The target is a STAS domain-containing protein from an unclassified Helicobacter.

Target sequence: MAHIEISQTPKNEPFIRCVGKVKTDDEFLEFKEKIRPTIQALKNTNGDKTIFIFLIDSYPISLPMIGYLLKLKENDGLDLKLYTNSIKLFGFFQTLELNEKIEISIKNL

Starting nanobody sequence: EVQLVESGGGLVQAGGSLRLSCVASGIIIEKAILAWYRQPPGNERDWVATIARRHTLYADSVKGRFTVSRDNAKNTLYLQMNSLEPEDTATYYCWDLRYDIWGQGTLVTVSS

Modelled complex:
Amino acid sequence: MAHIEISQTPKNEPFIRCVGKVKTDDEFLEFKEKIRPTIQALKNTNGDKTIFIFLIDSYPISLPMIGYLLKLKENDGLDLKLYTNSIKLFGFFQTLELNEKIEISIKNL
Amino acid sequence: EVQLVESGGGLVQAGGSLRLSCVASGIIIEKAILAWYRQPPGNERDWVATIARRHTLYADSVKGRFTVSRDNAKNTLYLQMNSLEPEDTATYYCWDLRYDIWGQGTLVTVSS
Repeated sequence: MAHIEISQTPKNEPFIRCVGKVKTDDEFLEFKEKIRPTIQALKNTNGDKTIFIFLIDSYPISLPMIGYLLKLKENDGLDLKLYTNSIKLFGFFQTLELNEKIEISIKNL
Repeated sequence: EVQLVESGGGLVQAGGSLRLSCVASGIIIEKAILAWYRQPPGNERDWVATIARRHTLYADSVKGRFTVSRDNAKNTLYLQMNSLEPEDTATYYCWDLRYDIWGQGTLVTVSS
């Protein structure tokens, strides 16, 4: 199971670090439940809805996980910004053309 | 409301071909990221293929035999299955990545 750490940027924007893979349905449910309070609080905010998720060593990544990230951006209206240290994950996003929908950047540890 | 409805399943002999359809409503197929999955009897769902606007990805087990396509005018996704093997026996589902919506599935049985 991936290790999930939730913190804030200096501007008090939520910053989620997800270390490792989210491969199974149970692991995906656990990921969603771990970040759900942060997501709900952000959705209720009247203002800046910026949230960062750093996907660390998270390739391969399950399609349901990607779909959830897309839902956060497009359905829930969050300003979702992704980082990853994985060139393969970054390339996979480009293959699925998801970089046109969600901002994703390479970031080293 | 987003809905996906699969059809075209049936009984087919090994080596045969079959085309499955997935008719969508509430989404525009042309702009969607969609996938085909299959669930063999007594097993978990396995990924088969994913289609985005410009790219299609296939599981190794189906590469060269299965082709995904779409008809934007009919808002329909297709799975063309050729050189079918008994191991392809499964219920086939289409799935929308953005909405996490599944169709009801269509059964494909490949006899030897």

All structures and binding effects described here are computed predictions rather than measurements.

## Step 1: Arg53Gln

Arg53Gln, in the binder's CDR2 (numbering is sequential along each chain), outperforms the starting design in silico. Both residues hydrogen-bond to target Glu97 through their backbone, so the arginine side chain appears dispensable. Nearby, binder His55 gains a backbone hydrogen bond to Glu97 and stops packing against target Thr95, which suggests that the loop settles differently. This variant becomes the template, the best design so far and the basis for the next mutation.

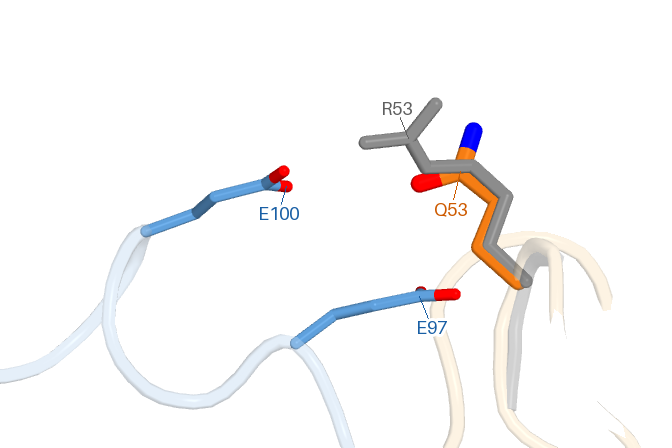
Arg53Gln near target Glu97 and Glu100, with the old side chain gray, the new one orange and target residues blue. Throughout, dashed lines are the polar contacts of just the one model drawn; a bond that most other predictions lack is treated as absent in the text.

## Step 2: Arg54Lys

Arg54Lys, the next position along CDR2, comes out behind in the prediction. In the template, Arg54 lies against target Glu97, hydrogen-bonds to it through the backbone and forms a salt bridge with target Glu100. The lysine variant cannot be placed reliably on the target. Charge alone seems insufficient, perhaps because lysine lacks arginine's reach and broad guanidinium group. Arg54 stays.

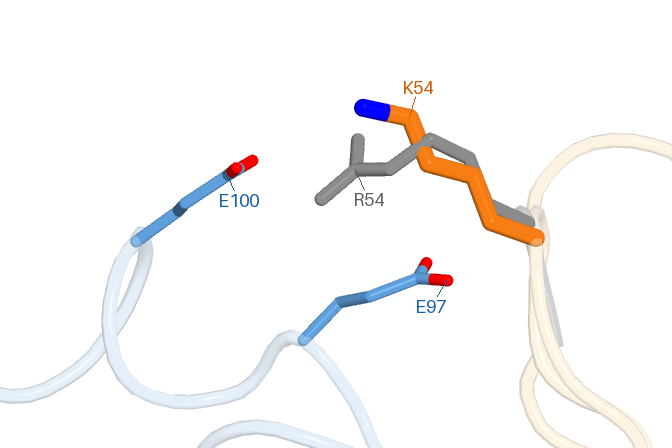
Arg54Lys beside target Glu97 and Glu100.

## Step 3: Tyr99Phe

Tyr99Phe, in CDR3, leaves predicted binding essentially unchanged. Either ring only grazes target Asn75, so the tyrosine hydroxyl seems to contribute little. The template keeps Tyr99.

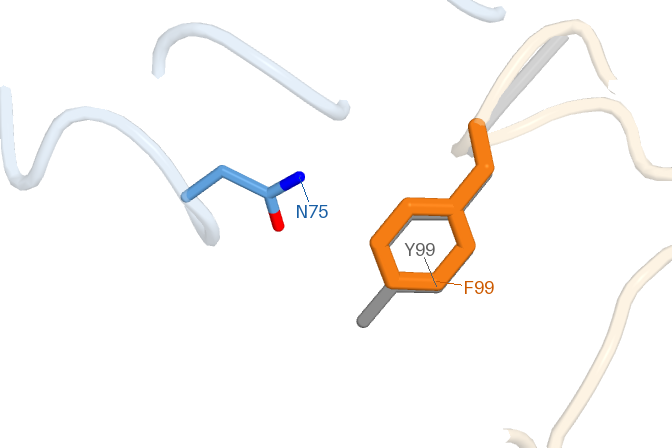
Tyr99Phe beside target Asn75.

## Step 4: Arg54Pro

Arg54Pro is a far poorer predicted binder than the template. No dependable pose emerges. Proline cannot make arginine's salt bridge to target Glu100, and it also lacks a backbone NH and restricts the loop's shape. Any of these could disturb CDR2's hold on target Glu97, and the mutation is dropped.

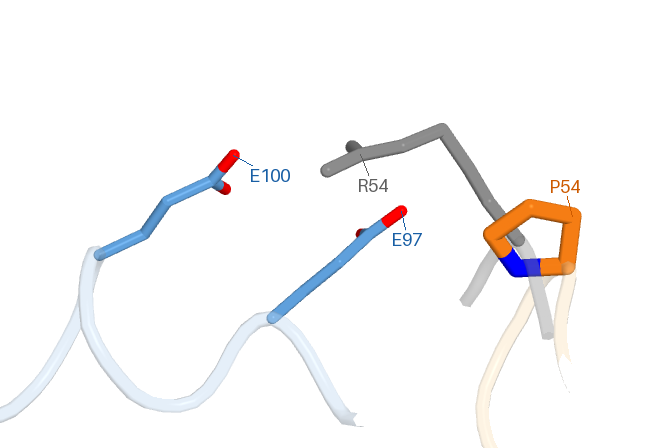
Arg54Pro with target Glu97 and Glu100.

## Step 5: Ile33Tyr/Arg98Lys

Ile33Tyr/Arg98Lys, spanning CDR1 and CDR3, comes out ahead in the prediction. Binder Ile33 touches only target Leu98, whereas tyrosine also reaches target Leu70, Leu96 and Lys101 and hydrogen-bonds to the Leu96 backbone. Binder Lys98 preserves the salt bridge to target Glu74 and the contact with Leu70, gives up a hydrogen bond to Asn75, and packs against Lys71 and Asn75.

Elsewhere, binder Leu57 picks up target Leu96, His55 loses its bond to target Thr95, and binder Leu97 leaves target Ile66 and Gly67. Tyrosine's greasy ring and polar tip look well matched to this site, but the step cannot separate the two mutations. Both enter the template.

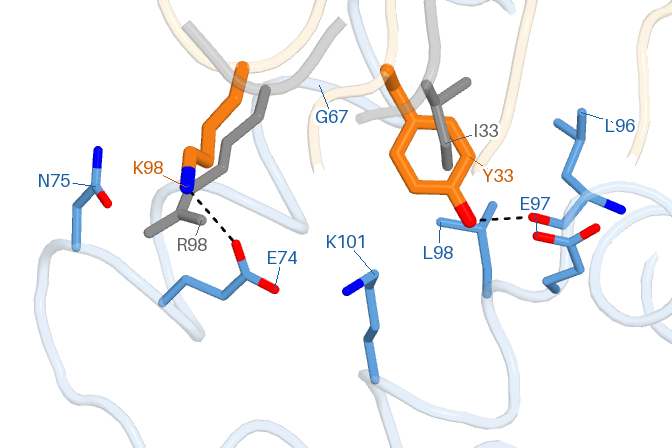
Ile33Tyr/Arg98Lys with target residues including Glu74, Asn75, Leu96, Leu98 and Lys101.

## Step 6: Tyr33Ile/Ala52Val

Tyr33Ile/Ala52Val underperforms badly in silico. The variant has no trustworthy pose to inspect. Isoleucine cannot supply tyrosine's hydrogen bond, and valine adds a branch where the small CDR2 residue Ala52 already meets target Leu96. Since earlier designs dock with Ile33, crowding at position 52 is a plausible contributor. Neither mutation is kept.

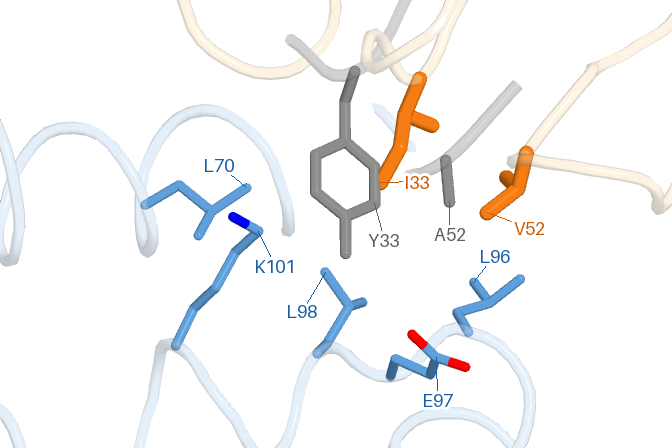
Tyr33Ile/Ala52Val near target Leu70, Leu96, Glu97, Leu98 and Lys101.

## Step 7: Tyr33Thr/Arg54Lys/Trp95Gly

Tyr33Thr/Arg54Lys/Trp95Gly falls far behind the template in the prediction. Again the binder's position is uncertain. Threonine is much shorter than the tyrosine that spans the target's leucines, lysine repeats a substitution that was unfavorable alone, and glycine removes the CDR3 indole covering target Leu63 and Pro64. The loss cannot be divided among them, and the template stands.

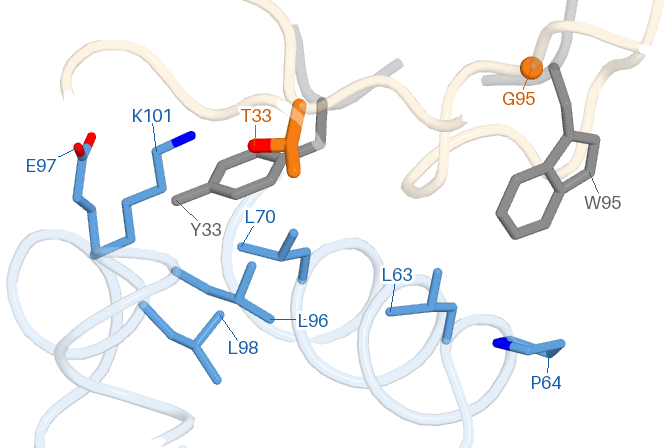
Tyr33Thr and Trp95Gly with target residues including Leu63, Pro64, Leu70 and Leu96.

## Step 8: Leu97Asp

With Leu97Asp in CDR3, the nanobody is a much poorer predicted binder. Binder Leu97 rests against target Leu63, and the aspartate variant yields no reliable complex. Burying a carboxylate against a nonpolar surface means shedding water without gaining a partner, which likely explains the loss. Leucine remains.

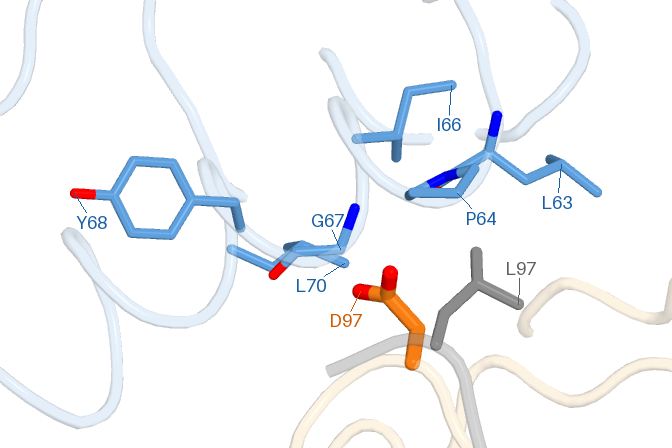
Leu97Asp laid onto the template's pose, near target Leu63, Pro64, Ile66, Gly67, Tyr68 and Leu70.

## Step 9: Gln53Leu

Gln53Leu outperforms the template by a wide margin in silico. The backbone hydrogen bond to target Glu97 persists, and leucine adds packing against target Glu97, Glu100 and Lys101. These residues have charged tips but hydrocarbon stems, which a nonpolar side chain can lie against. That probably helps here. Binder Tyr33 also trades its packing against target Leu98 for a hydrogen bond to that residue's backbone. Leu53 joins the template.

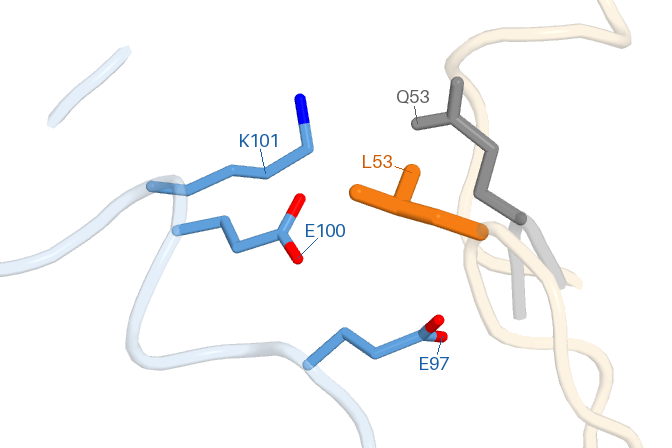
Gln53Leu with target Glu97, Glu100 and Lys101.

## Step 10: Ala52Thr

Ala52Thr comes out far behind in the prediction. Alanine's methyl group sits against target Leu96, and with threonine there the pose becomes unreliable. Threonine branches close to the backbone, as valine does in step 6, so both results suggest a space too tight for that shape. Ala52 is retained.

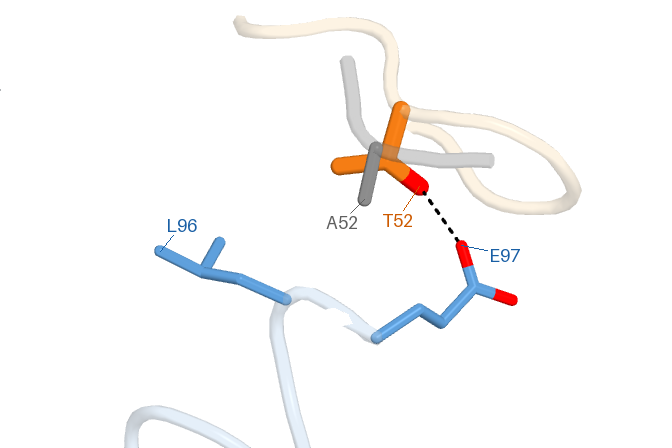
Ala52Thr beside target Leu96 and Glu97.

## Step 11: His55Asn/Leu57Met

The CDR2 pair His55Asn/Leu57Met underperforms heavily in silico. Asn55 keeps the packing and backbone hydrogen bond to target Glu97, but exchanges histidine's other bond to Glu97 for one to the target Thr95 backbone. Met57 still touches target Leu96 and swaps Phe92 for Thr95.

Binder Tyr33 returns from hydrogen bonding to packing at target Leu98, while binder Leu97 regains target Gly67 and binder Lys98 bonds to target Asn75. These modest rearrangements do not explain so large a drop. The template is unchanged.

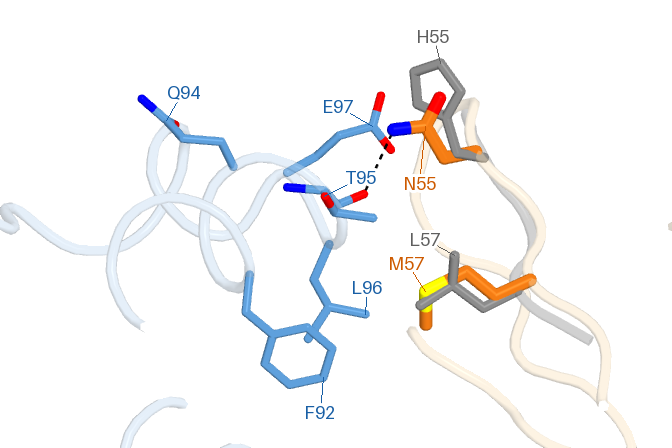
His55Asn/Leu57Met near target Phe92, Gln94, Thr95, Leu96 and Glu97.

## Step 12: His55Asn/Leu97Phe/Tyr99Phe

His55Asn/Leu97Phe/Tyr99Phe is a better predicted binder than the template. Asn55 makes the same exchange as in step 11, and binder Leu57 shifts from target Phe92 to Thr95. Binder Phe97 extends leucine's contact with target Leu63 to Ile66 and Gly67, while Phe99 lies against target Asn75 just as tyrosine does.

Glycine leaves a flat spot on a helix that can suit an aromatic ring, making Phe97 a plausible contributor, though it is not tested alone. Asn55 is tolerated here, which casts some suspicion on Met57 in step 11. All three mutations are carried forward.

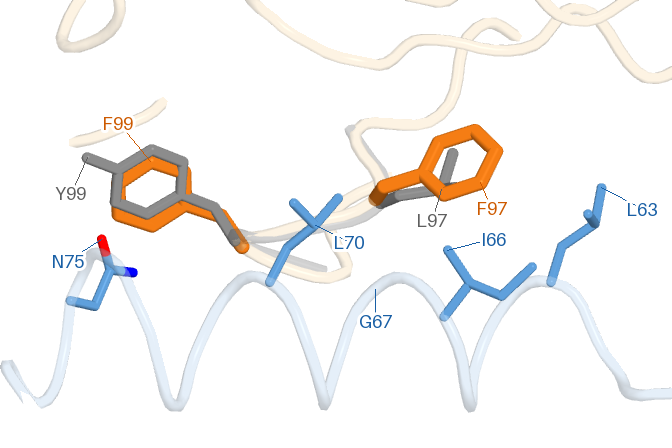
Leu97Phe and Tyr99Phe with target Leu63, Ile66, Gly67, Leu70 and Asn75.

## Step 13: Arg54Leu

Arg54Leu underperforms the template in silico. Arginine now forms salt bridges with both target Glu97 and Glu100, besides packing against Glu97. Leucine retains only the backbone hydrogen bond to Glu97. Together with the lysine and proline results, this suggests that the acidic pair favors arginine specifically, and Arg54 stays.

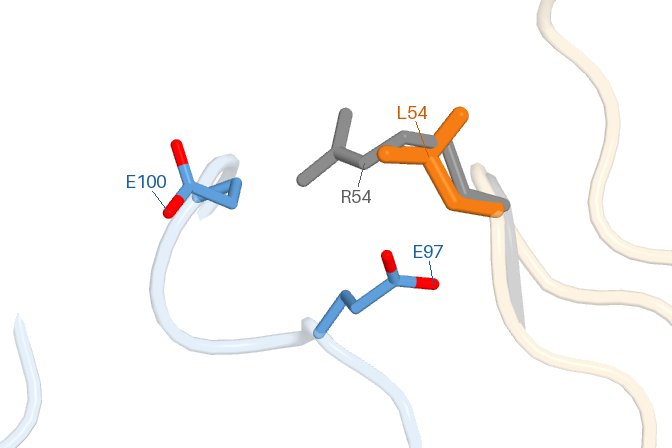
Arg54Leu next to target Glu97 and Glu100.

## Step 14: Tyr33Ile/Phe97Leu/Lys98Gln

Tyr33Ile/Phe97Leu/Lys98Gln is a far poorer predicted binder. Tyr33 hydrogen-bonds to the backbone of target Leu96, Glu97 and Leu98 and packs against Leu70, Leu96 and Lys101, whereas isoleucine merely brushes Leu96. Binder Gln98 keeps target Leu70 and bonds to Asn75, but loses the Glu74 salt bridge and its other packing. Binder Leu97 holds phenylalanine's contacts and adds target Leu70.

In CDR2, Asn55 gains a bond to target Glu97 and Leu57 loses target Leu96. The contacts point toward positions 33 and 98 as the likelier causes, without isolating either. The variant is set aside.

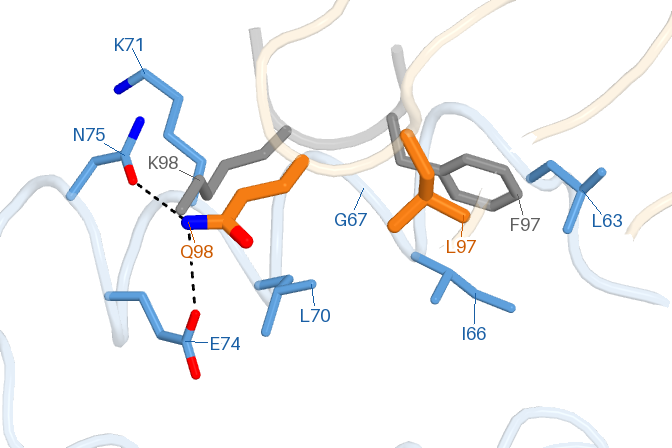
Phe97Leu and Lys98Gln with target residues including Leu63, Gly67, Leu70, Glu74 and Asn75.

## Step 15: Lys98Arg

Lys98Arg comes out about level with the template in the prediction. Arginine keeps the salt bridge to target Glu74 and the packing against Leu70, Glu74 and Asn75, gaining a hydrogen bond to Asn75 while losing Lys71. Either positive side chain seems to serve, which also suggests that Tyr33 supplies the gain in step 5. The template keeps Lys98.

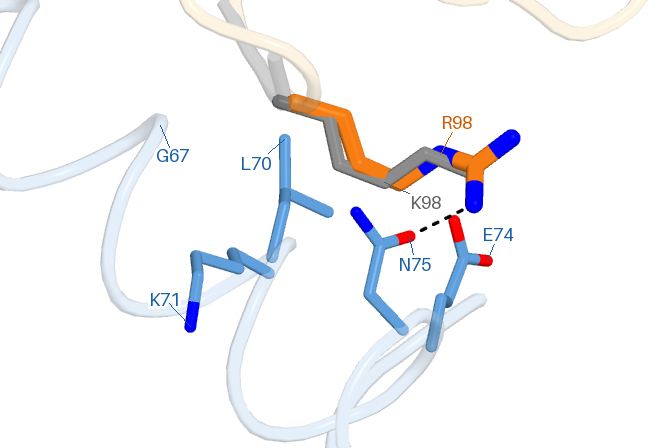
Lys98Arg near target Gly67, Leu70, Lys71, Glu74 and Asn75.

## Step 16: Leu57His/Trp95Ile/Phe97Trp

Leu57His/Trp95Ile/Phe97Trp trails the template by a large margin in silico. His57 keeps target Thr95 but loses Leu96, and binder Ile95 keeps target Pro64 but loses Leu63. Binder Trp97 touches the same residues as phenylalanine.

Tyr33 loses its packing against target Leu96 and its bonds to the Leu96 and Glu97 backbone. In the framework, Tyr37 newly packs against target Leu63 and bonds to its backbone, and Arg45 forms a salt bridge with target Asp25. The binder appears to shift away from Leu96, and the new contacts do not seem to compensate. None of these mutations is adopted.

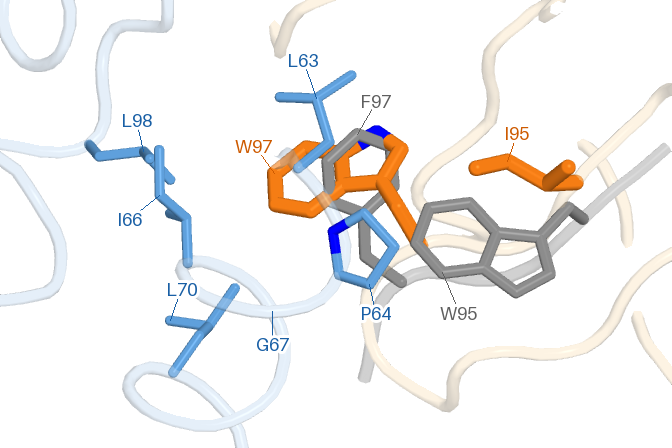
Trp95Ile and Phe97Trp near target Leu63, Pro64, Ile66, Gly67, Leu70 and Leu98.

## The final design

The best design is the template from step 12, which carries Ile33Tyr/Arg53Leu/His55Asn/Leu97Phe/Arg98Lys/Tyr99Phe relative to the start. It is a far better predicted binder than the starting nanobody, and its interface is modelled with confidence.

Final sequence: EVQLVESGGGLVQAGGSLRLSCVASGIIIEKAYLAWYRQPPGNERDWVATIALRNTLYADSVKGRFTVSRDNAKNTLYLQMNSLEPEDTATYYCWDFKFDIWGQGTLVTVSS

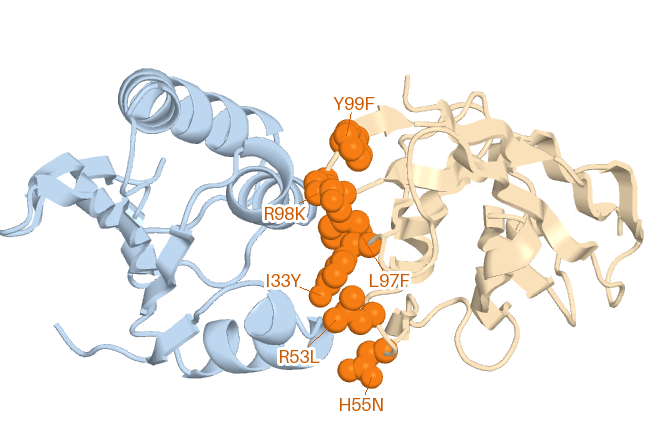
The final complex, with the target pale blue, the binder pale orange and side chains that differ from the start as orange spheres.

## What the predictions favor

Around target Leu96 and the loop residue Glu97, the predictions favor packing combined with hydrogen bonds. Binder Tyr33 offers both, covering leucines while bonding to the target backbone. CDR2 holds Glu97 through its own backbone and prefers a small alanine at 52, a nonpolar leucine at 53 and an arginine at 54 that pairs with target Glu97 and Glu100. Position 55 accepts histidine or asparagine, and leucine is the best-supported choice at 57.

The target's helical surface at Leu63, Pro64, Ile66 and Gly67 favors large hydrophobic partners, supplied by binder Trp95 and Phe97 with framework Trp47 alongside. Target Glu74 suits either lysine or arginine at binder position 98, while position 99 takes tyrosine or phenylalanine equally well.

The clearest things to avoid are a branched residue at binder position 52, replacement of Arg54 even by lysine, and a negative charge at binder position 97. Shrinking Tyr33 or Trp95, replacing Leu57 and neutralizing Lys98 also look unfavorable in the predictions, though that evidence comes only from combined mutations.